An aspartate set among the leucines of a helix marked the binding site on Pcc1, an archaeal transcription factor, and a β-strand ran alongside. The binder was a nanobody, and residues are numbered sequentially along each chain, not by an antibody scheme. All structures and effects on binding were a computer model's informed guesses, not measurements.

Target sequence: MSSAPEAPKVRCTLRIEFPSNEEATRVHRAVELDNQGYVSTKVEGDAILAEIEASSLNSLLHTLDDLLSCTTLAEKIVTKKN

Starting nanobody: QVQLVESGGGLVQAGGSLRLSCAASGSIGLILIMGWYRQAPGKQRELVATISELGRIIYADSVKGRFTISRDNAKNTVYLQMNSLKPEDTAVYYCRHTILSEGIVRFYWGQGTQVTVSS

Predicted structure:
Amino acid sequence: MSSAPEAPKVRCTLRIEFPSNEEATRVHRAVELDNQGYVSTKVEGDAILAEIEASSLNSLLHTLDDLLSCTTLAEKIVTKKN
Amino acid sequence: QVQLVESGGGLVQAGGSLRLSCAASGSIGLILIMGWYRQAPGKQRELVATISELGRIIYADSVKGRFTISRDNAKNTVYLQMNSLKPEDTAVYYCRHTILSEGIVRFYWGQGTQVTVSS
């Protein structure tokens, strides 16, 4: 399983800030099930740190849109279980 | 700094319509998602609708088919057209924008606007 043939042109690190570590953690567990090989996420304090690799700005925006749509749906689930 | 201002709330009879607006101002980065949430007395705040920069729309099941979200990127404004209103829609409606600036994604909230639906 070798996967380093070509470096992505754009790499972006984003910090998604939440009201608390508890919320960041719950949302992170829900969204990591949908993460692809070009997106990685981890919890850092009250935030989710996301790394996105993309070949262009348009690809980055689409990937970010997918991630944030997943976080929106995850927030809905977390809030409902409260 | 970013400021969100909601408008369009009020009192309406069941079956009626209202249109909410939320305008963003200040030092605005890229608005990735514009959205509406609501909170009824004694209940948790819940998602109503969101619309992304790329046009992806999410609705709560309870409002699907009755509410329509749209955005005007030139005015940094999101709208919520609420039709066929029910007493269950009574709540404070909050605008929330998801904004990217300098590598940080933050959620910004408006002050809320009251919507009251009488039977």

Initially, the nanobody's CDR1 loop rested on target L64 and L68, CDR2 surrounded that aspartate, D65, and CDR3 paired with the target strand at R15 and E17. Each trial made replacements in the template, the best design up to that point.

## Trial 1: L54F/F107Q

Binder L54 lay against target H62 and D65, and F107 against target I16, E17 and F18. Relative to the template, L54F/F107Q made the predicted interaction stronger, and both replacements were kept. F54 also reached target L61, while Q107 only grazed target E75. Binder L30 gained contact with target L61, and binder Y59 and D61 with target K76. The larger ring plausibly covered the helix better, although neither replacement was tested alone.

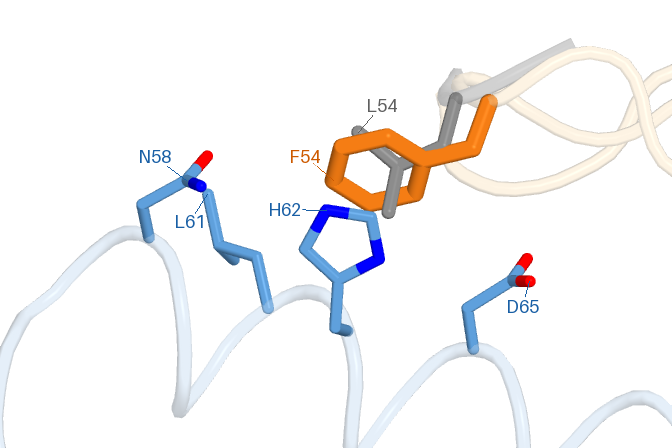
L54F beside target N58, L61, H62 and D65, with the old side chain gray, the new one orange and target residues blue. Here and below, any dashes link polar atoms that lie close in one sampled model; the text counts only contacts that most of the models share.

## Trial 2: L30Y/Y59F

In CDR1, L30 touched target L61; in CDR2, Y59 made a backbone hydrogen bond to target K76. The modelled grip of the L30Y/Y59F variant neither tightened nor loosened, so the template stood. Both contacts survived, though some packing elsewhere lapsed, suggesting that the hydroxyl of Y59 was dispensable.

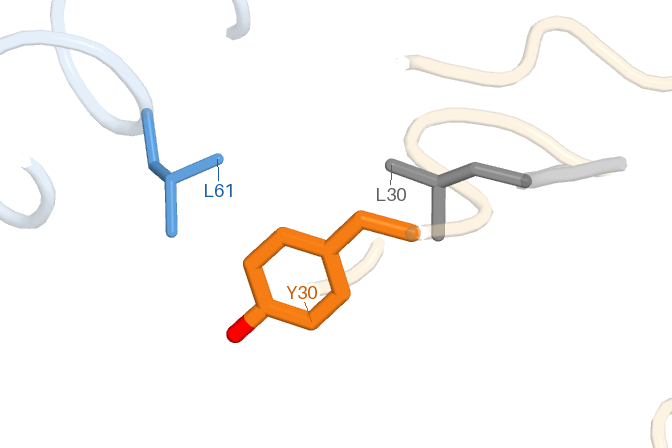
L30Y beside target L61.

## Trial 3: R96H/V105Y

In CDR3, R96 formed a salt bridge with target E75, while V105 touched target I16 and bonded to the backbone on either side of it. Basically, R96H/V105Y sharply reduced predicted binding. The variant could not be placed reliably. Histidine may have forfeited the salt bridge, or tyrosine may have crowded the strand pairing.

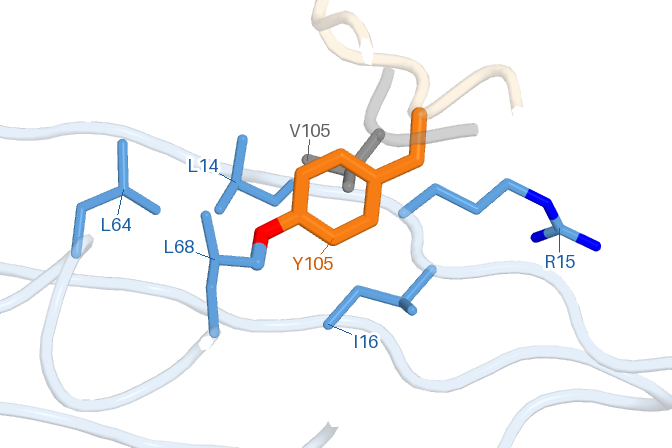
V105Y among target L14, R15, I16, L64 and L68.

## Trial 4: F54L/I104V

Binder F54 covered target L61, H62 and D65, and I104 leaned on target E17. There was reason to expect weaker binding from F54L/I104V. Leucine kept the same partners, but V104 merely brushed target T13, and binder G103 switched its backbone bond from target R15 to T13. Either thinner helix coverage or the slipped pairing could have been responsible.

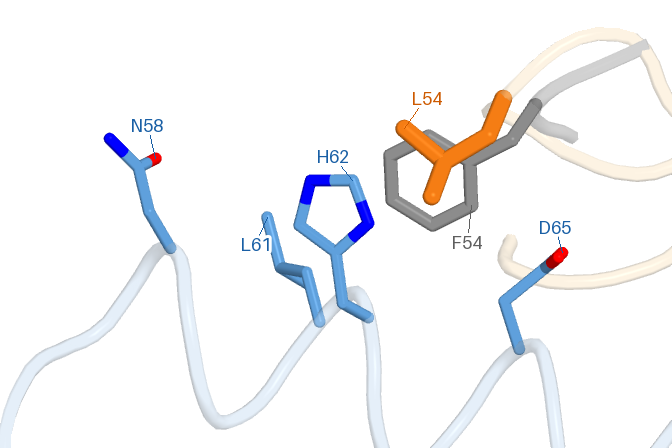
F54L beside target N58, L61, H62 and D65.

## Trial 5: L30Q/F54Y

Binder L30 and F54 shared target L61, with F54 also meeting target H62 and D65. On this prediction, L30Q/F54Y would have made binding far weaker. No trustworthy arrangement of the complex emerged. Both replacements brought polar groups toward a leucine, which perhaps favored purely hydrocarbon neighbors.

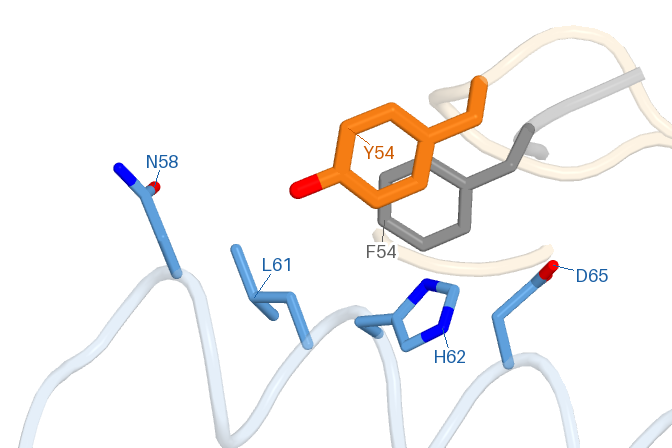
F54Y beside target L61, H62 and D65.

## Trial 6: I104P/R106H

Binder I104 and R106 both pressed against target E17, the arginine adding a salt bridge. Relative to the template, I104P/R106H made the computed interaction much weaker, and its geometry was uncertain. Proline constrains the backbone and may have distorted the paired strand, while the mostly neutral histidine was probably a poor substitute for arginine.

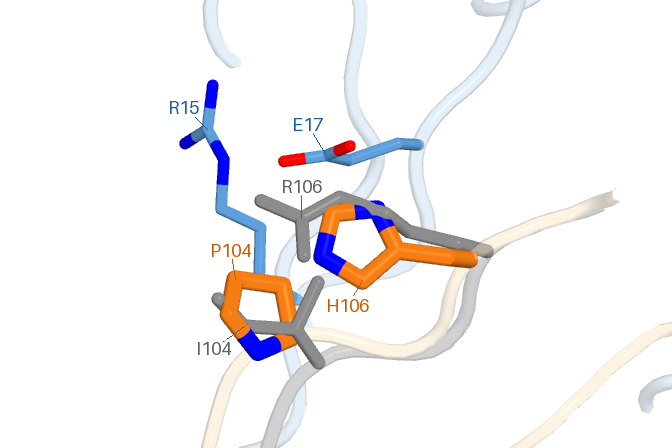
I104P/R106H laid onto the template's pose, near target R15 and E17.

## Trial 7: L32V/E53L

In CDR1, L32 contacted target L64 and L68; in CDR2, E53 hardly reached target L61. The predicted grip of the L32V/E53L variant tightened greatly, and it became the template. V32 retained target L68, and binder L53 and F54 both gained backbone hydrogen bonds to target D65. Removing a negative charge near that aspartate may have let CDR2 settle closer, though the smaller valine could also have helped.

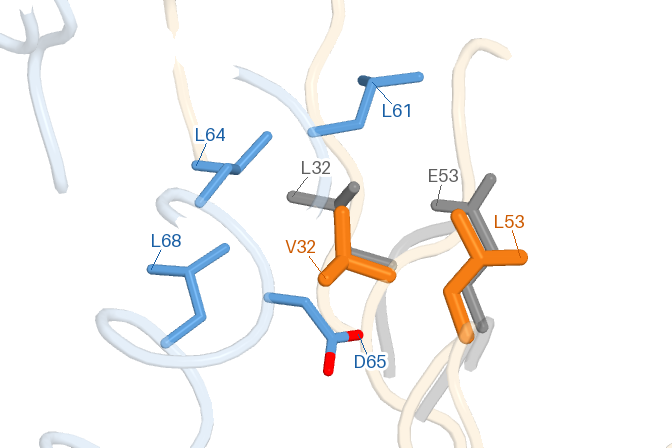
L32V/E53L near target L61, L64, D65 and L68.

## Trial 8: Y59A/R96T/R106L

Binder Y59 had a backbone bond to target K76, while R96 and R106 paired with target E75 and E17, respectively. In essence, Y59A/R96T/R106L cut modelled binding severely. A59 and T96 made no lasting contacts, and L106 lay against target K80 instead. Losing the salt bridges and the backbone bond together was a likely cause.

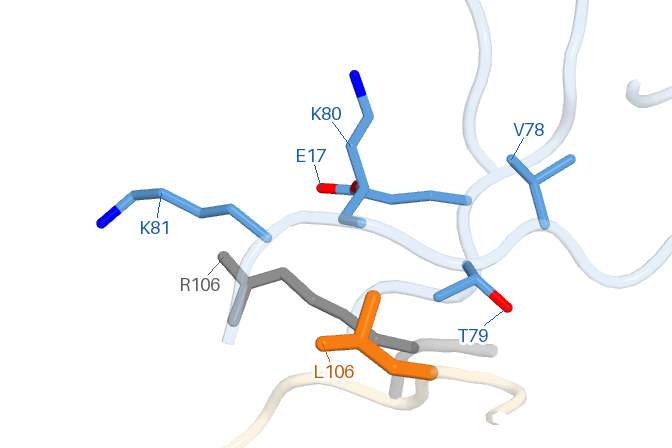
R106L with target E17, V78, T79, K80 and K81.

## Trial 9: I33Y/S52T

In CDR1, I33 sat on target L68; in CDR2, S52 hydrogen-bonded to target D65. There was reason to expect far weaker binding from I33Y/S52T. The prediction gave no dependable placement, so contacts could not show which of the enlarged side chains was at fault.

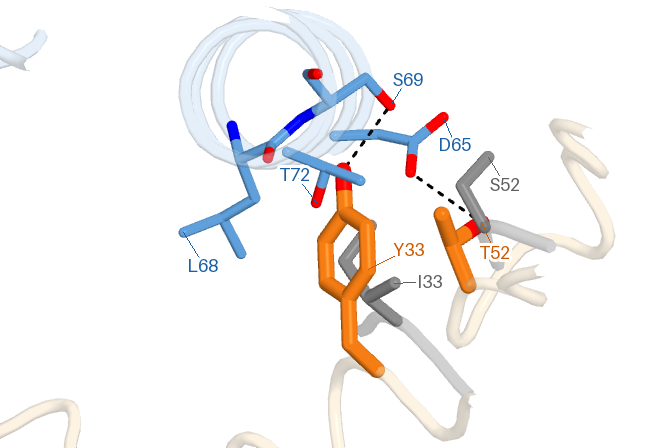
I33Y/S52T near target D65, L68, S69 and T72.

## Trial 10: L30I/S52T

Binder L30 now only skimmed target L61 and L64, while S52 bonded to target D65. On this prediction, L30I/S52T would have weakened binding greatly. I30 met target L61, and T52 kept the hydrogen bond while pressing on target D65, but binder L53 lost its backbone bond there. With S52T common to this trial and the previous one, threonine's extra methyl looked like the obstacle.

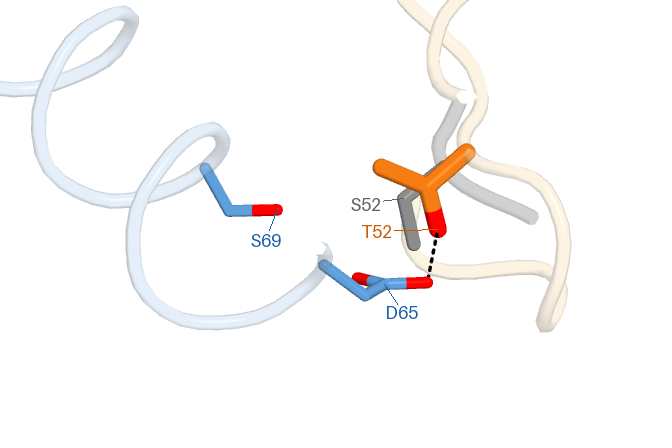
S52T beside target D65 and S69.

## Trial 11: F54Y/L100F/Q107Y

Binder F54 covered target L61, H62 and D65, L100 touched target L14, and Q107 grazed target E75. Relative to the template, F54Y/L100F/Q107Y made the predicted interaction weaker. Y54 kept its partners, F100 added target C12 and L64, and Y107 made only glancing contacts. Binder V105 lost its backbone bond to target E17, so the added bulk may have disturbed strand pairing.

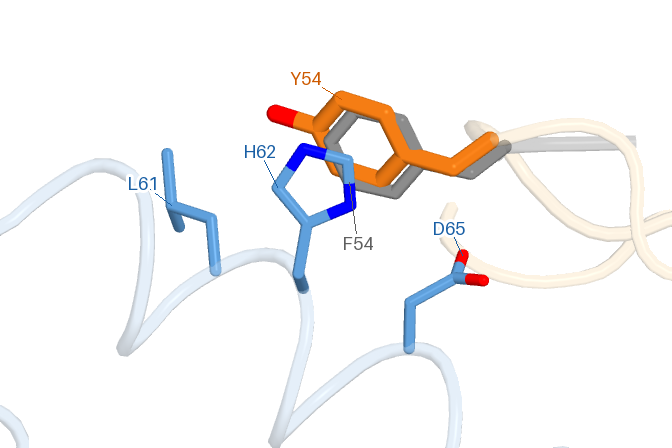
F54Y against target L61, H62 and D65.

## Trial 12: L30Y/T50S

Binder L30 lay at the fringe of target L61 and L64, and T50, in CDR2, rested on target T72. The computed grip of the L30Y/T50S variant loosened. Y30 found no stable partner, and S50 scarcely reached target T72. Since L30Y had been tolerated in trial 2, the missing methyl at position 50 was the likelier cause.

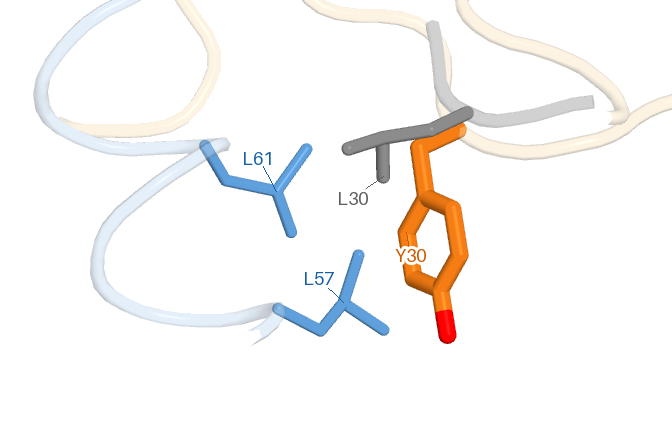
L30Y near target L57 and L61, with the template laid onto the new pose.

## Trial 13: G103R/R106H

Binder G103 paired with the backbone of target R15, and R106 formed a salt bridge with target E17. What G103R/R106H did, basically, was reduce predicted binding. R103 preserved the backbone bond, but H106 made little contact with target E17, and binder Y59 and L100 lost contacts too. The broken charge pair offered a plausible explanation.

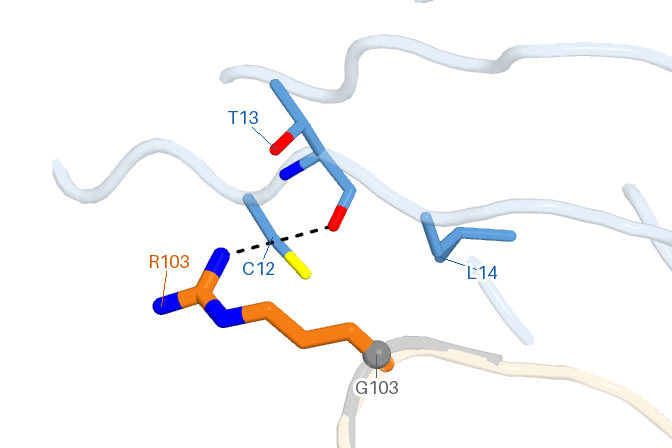
G103R beside target C12, T13 and L14.

## Trial 14: S52T/T98F

Binder S52 bonded to target D65, while T98, in CDR3, only just reached target L68. There was reason to expect much weaker binding from S52T/T98F. T52 again pressed on the aspartate, and F98 merely brushed target T71 and T72. Every variant carrying S52T had fallen steeply, which suggested that there was little room beside target D65.

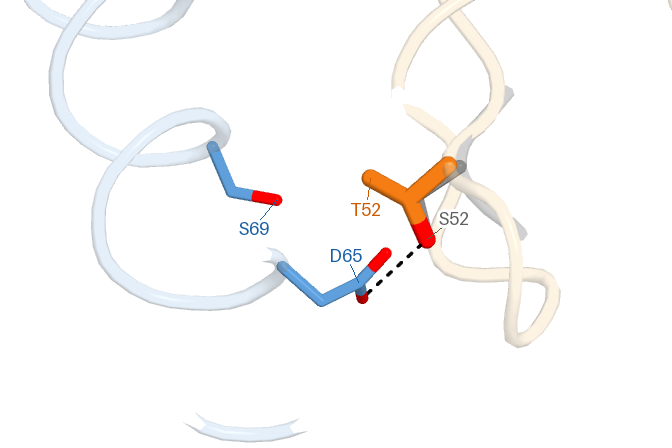
S52T next to target D65 and S69.

## Trial 15: I33Y/T98F/I104T

Binder I33 and, faintly, T98 touched target L68, while I104 leaned on target E17. On this prediction, I33Y/T98F/I104T would have strengthened binding, and it became the template.

The nanobody shifted. Y33 spread over target L68, S69 and T72, hydrogen-bonding to the last, and F98 nestled against target L14, I16 and L68. T104 only grazed target T13, which now paired with the backbone of binder V105. At target E75, binder R96 lost its salt bridge and framework Y37 gained a hydrogen bond. The two rings probably filled the surface across helix and strand together, and their earlier setbacks may have reflected the accompanying S52T.

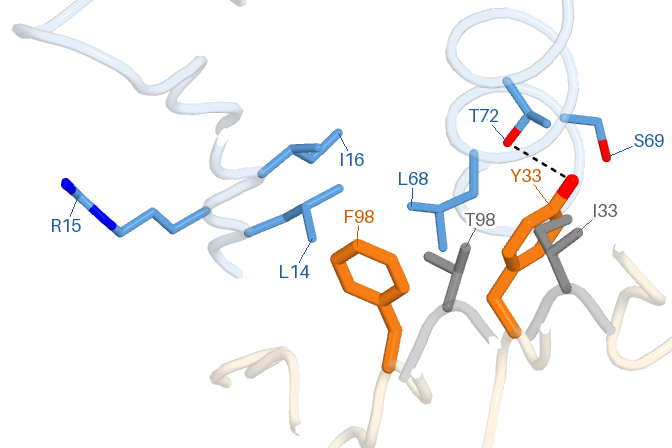
I33Y/T98F among target L14, R15, I16, L68, S69 and T72.

## Trial 16: Y33F/T104I

Binder Y33 covered target L68, S69 and T72, and T104 lay just within reach of target T13. Relative to the template, Y33F/T104I made the modelled interaction neither stronger nor weaker, and was not kept. F33 retained the packing without the hydrogen bond, and I104 stayed peripheral. The ring apparently mattered more than its hydroxyl.

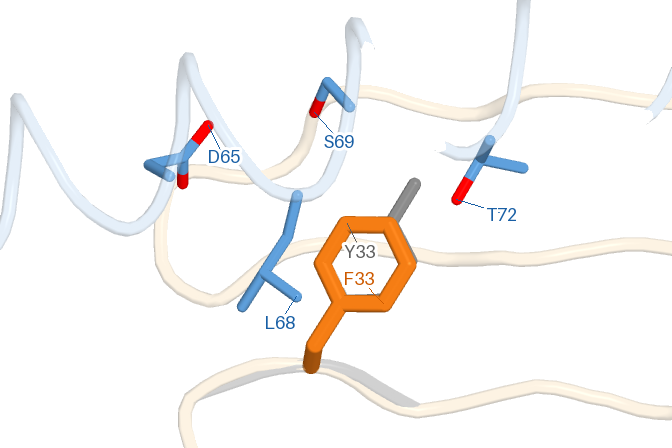
Y33F beside target D65, L68, S69 and T72.

## Trial 17: L30I/Y33H

Binder L30 once more rested on target L61, and Y33 spanned target L68, S69 and T72. The predicted grip of the L30I/Y33H variant loosened. I30 kept its partner, while H33 held target L68 but traded S69 and T72 for hydrogen bonds to D65. The smaller, more polar ring seemingly gave up more than those bonds repaid.

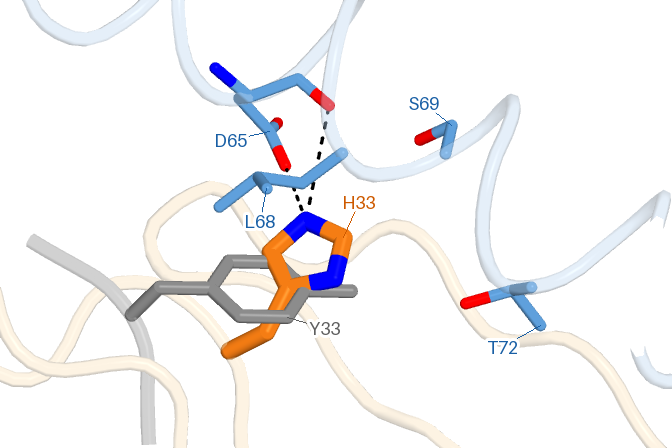
Y33H beside target D65, L68, S69 and T72.

## Trial 18: Y33N/Y59W/V105E

Binder Y33 lay across the target helix, Y59 bonded to target K76, and V105 paired with target T13 while touching L14 and L64. Put simply, Y33N/Y59W/V105E reduced computed binding drastically. The nanobody moved, N33 and W59 had no consistent partners, and E105 formed a salt bridge with target R26. A carboxylate was probably unwelcome among the leucines, compounding the loss of the ring at 33.

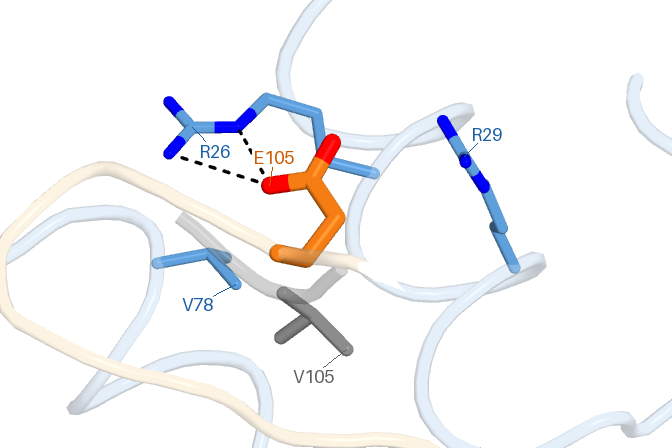
V105E near target R26, R29 and V78, with the template laid onto the new pose.

## Trial 19: Y33I/V105I

Binder Y33 contacted target L68, S69 and T72, and V105 sat against target L14 and L64. There was reason to expect far weaker binding from Y33I/V105I. I33 reached only target L68, and I105 returned to the earlier pairing with target R15 and E17. As in trial 14, F98 lacked an aromatic partner at 33, hinting that the rings worked together, though neither trial isolated this.

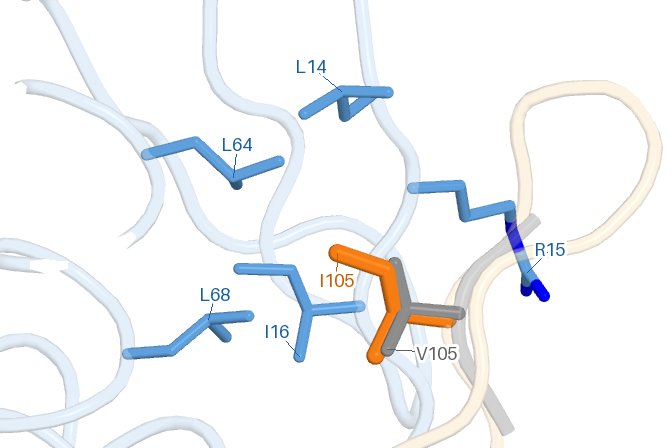
V105I among target L14, R15, I16, L64 and L68, with the template laid onto the new pose.

## What the target wanted

The best design came from trial 15 and carried L32V/I33Y/E53L/L54F/T98F/I104T/F107Q. It was predicted to bind far better than the start, with a confidently modelled interface.

Final nanobody: QVQLVESGGGLVQAGGSLRLSCAASGSIGLIVYMGWYRQAPGKQRELVATISLFGRIIYADSVKGRFTISRDNAKNTVYLQMNSLKPEDTAVYYCRHFILSEGTVRQYWGQGTQVTVSS

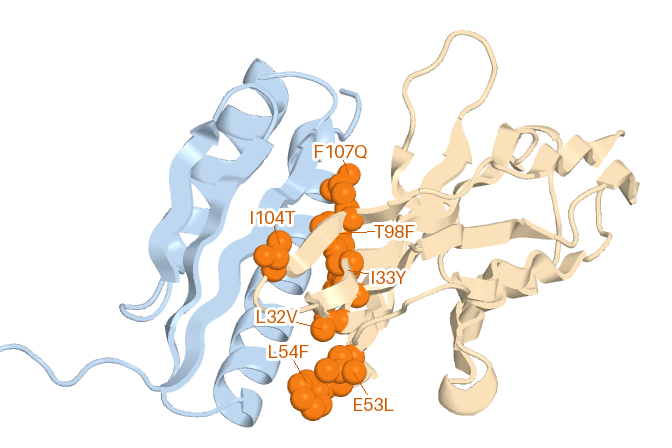
The final complex, with the target pale blue, the binder pale orange and side chains that differ from the start as orange spheres.

The predictions favored aromatic coverage around target L68: tyrosine or phenylalanine at binder position 33, together with phenylalanine at 98 reaching target L14 and I16. Around target D65 and L61, they favored a small serine at binder 52, followed by hydrophobic L53 and F54, whose backbones bonded to the aspartate. Along the target strand, they favored backbone pairing through binder G103 and V105, with the compact valine facing target leucines. Binder T50 on target T72, Y37 on target E75, and Y59 and D61 on target K76 extended the interface.

The predictions disfavored threonine at binder 52, serine at 50, tyrosine at 54, proline at 104, and bulk or charge at 105. They also disfavored smaller or more polar residues at 33 once F98 was present, and removing binder R96 or R106 while these held salt bridges. Because replacements always came in groups, each preference for a single position remained an inference.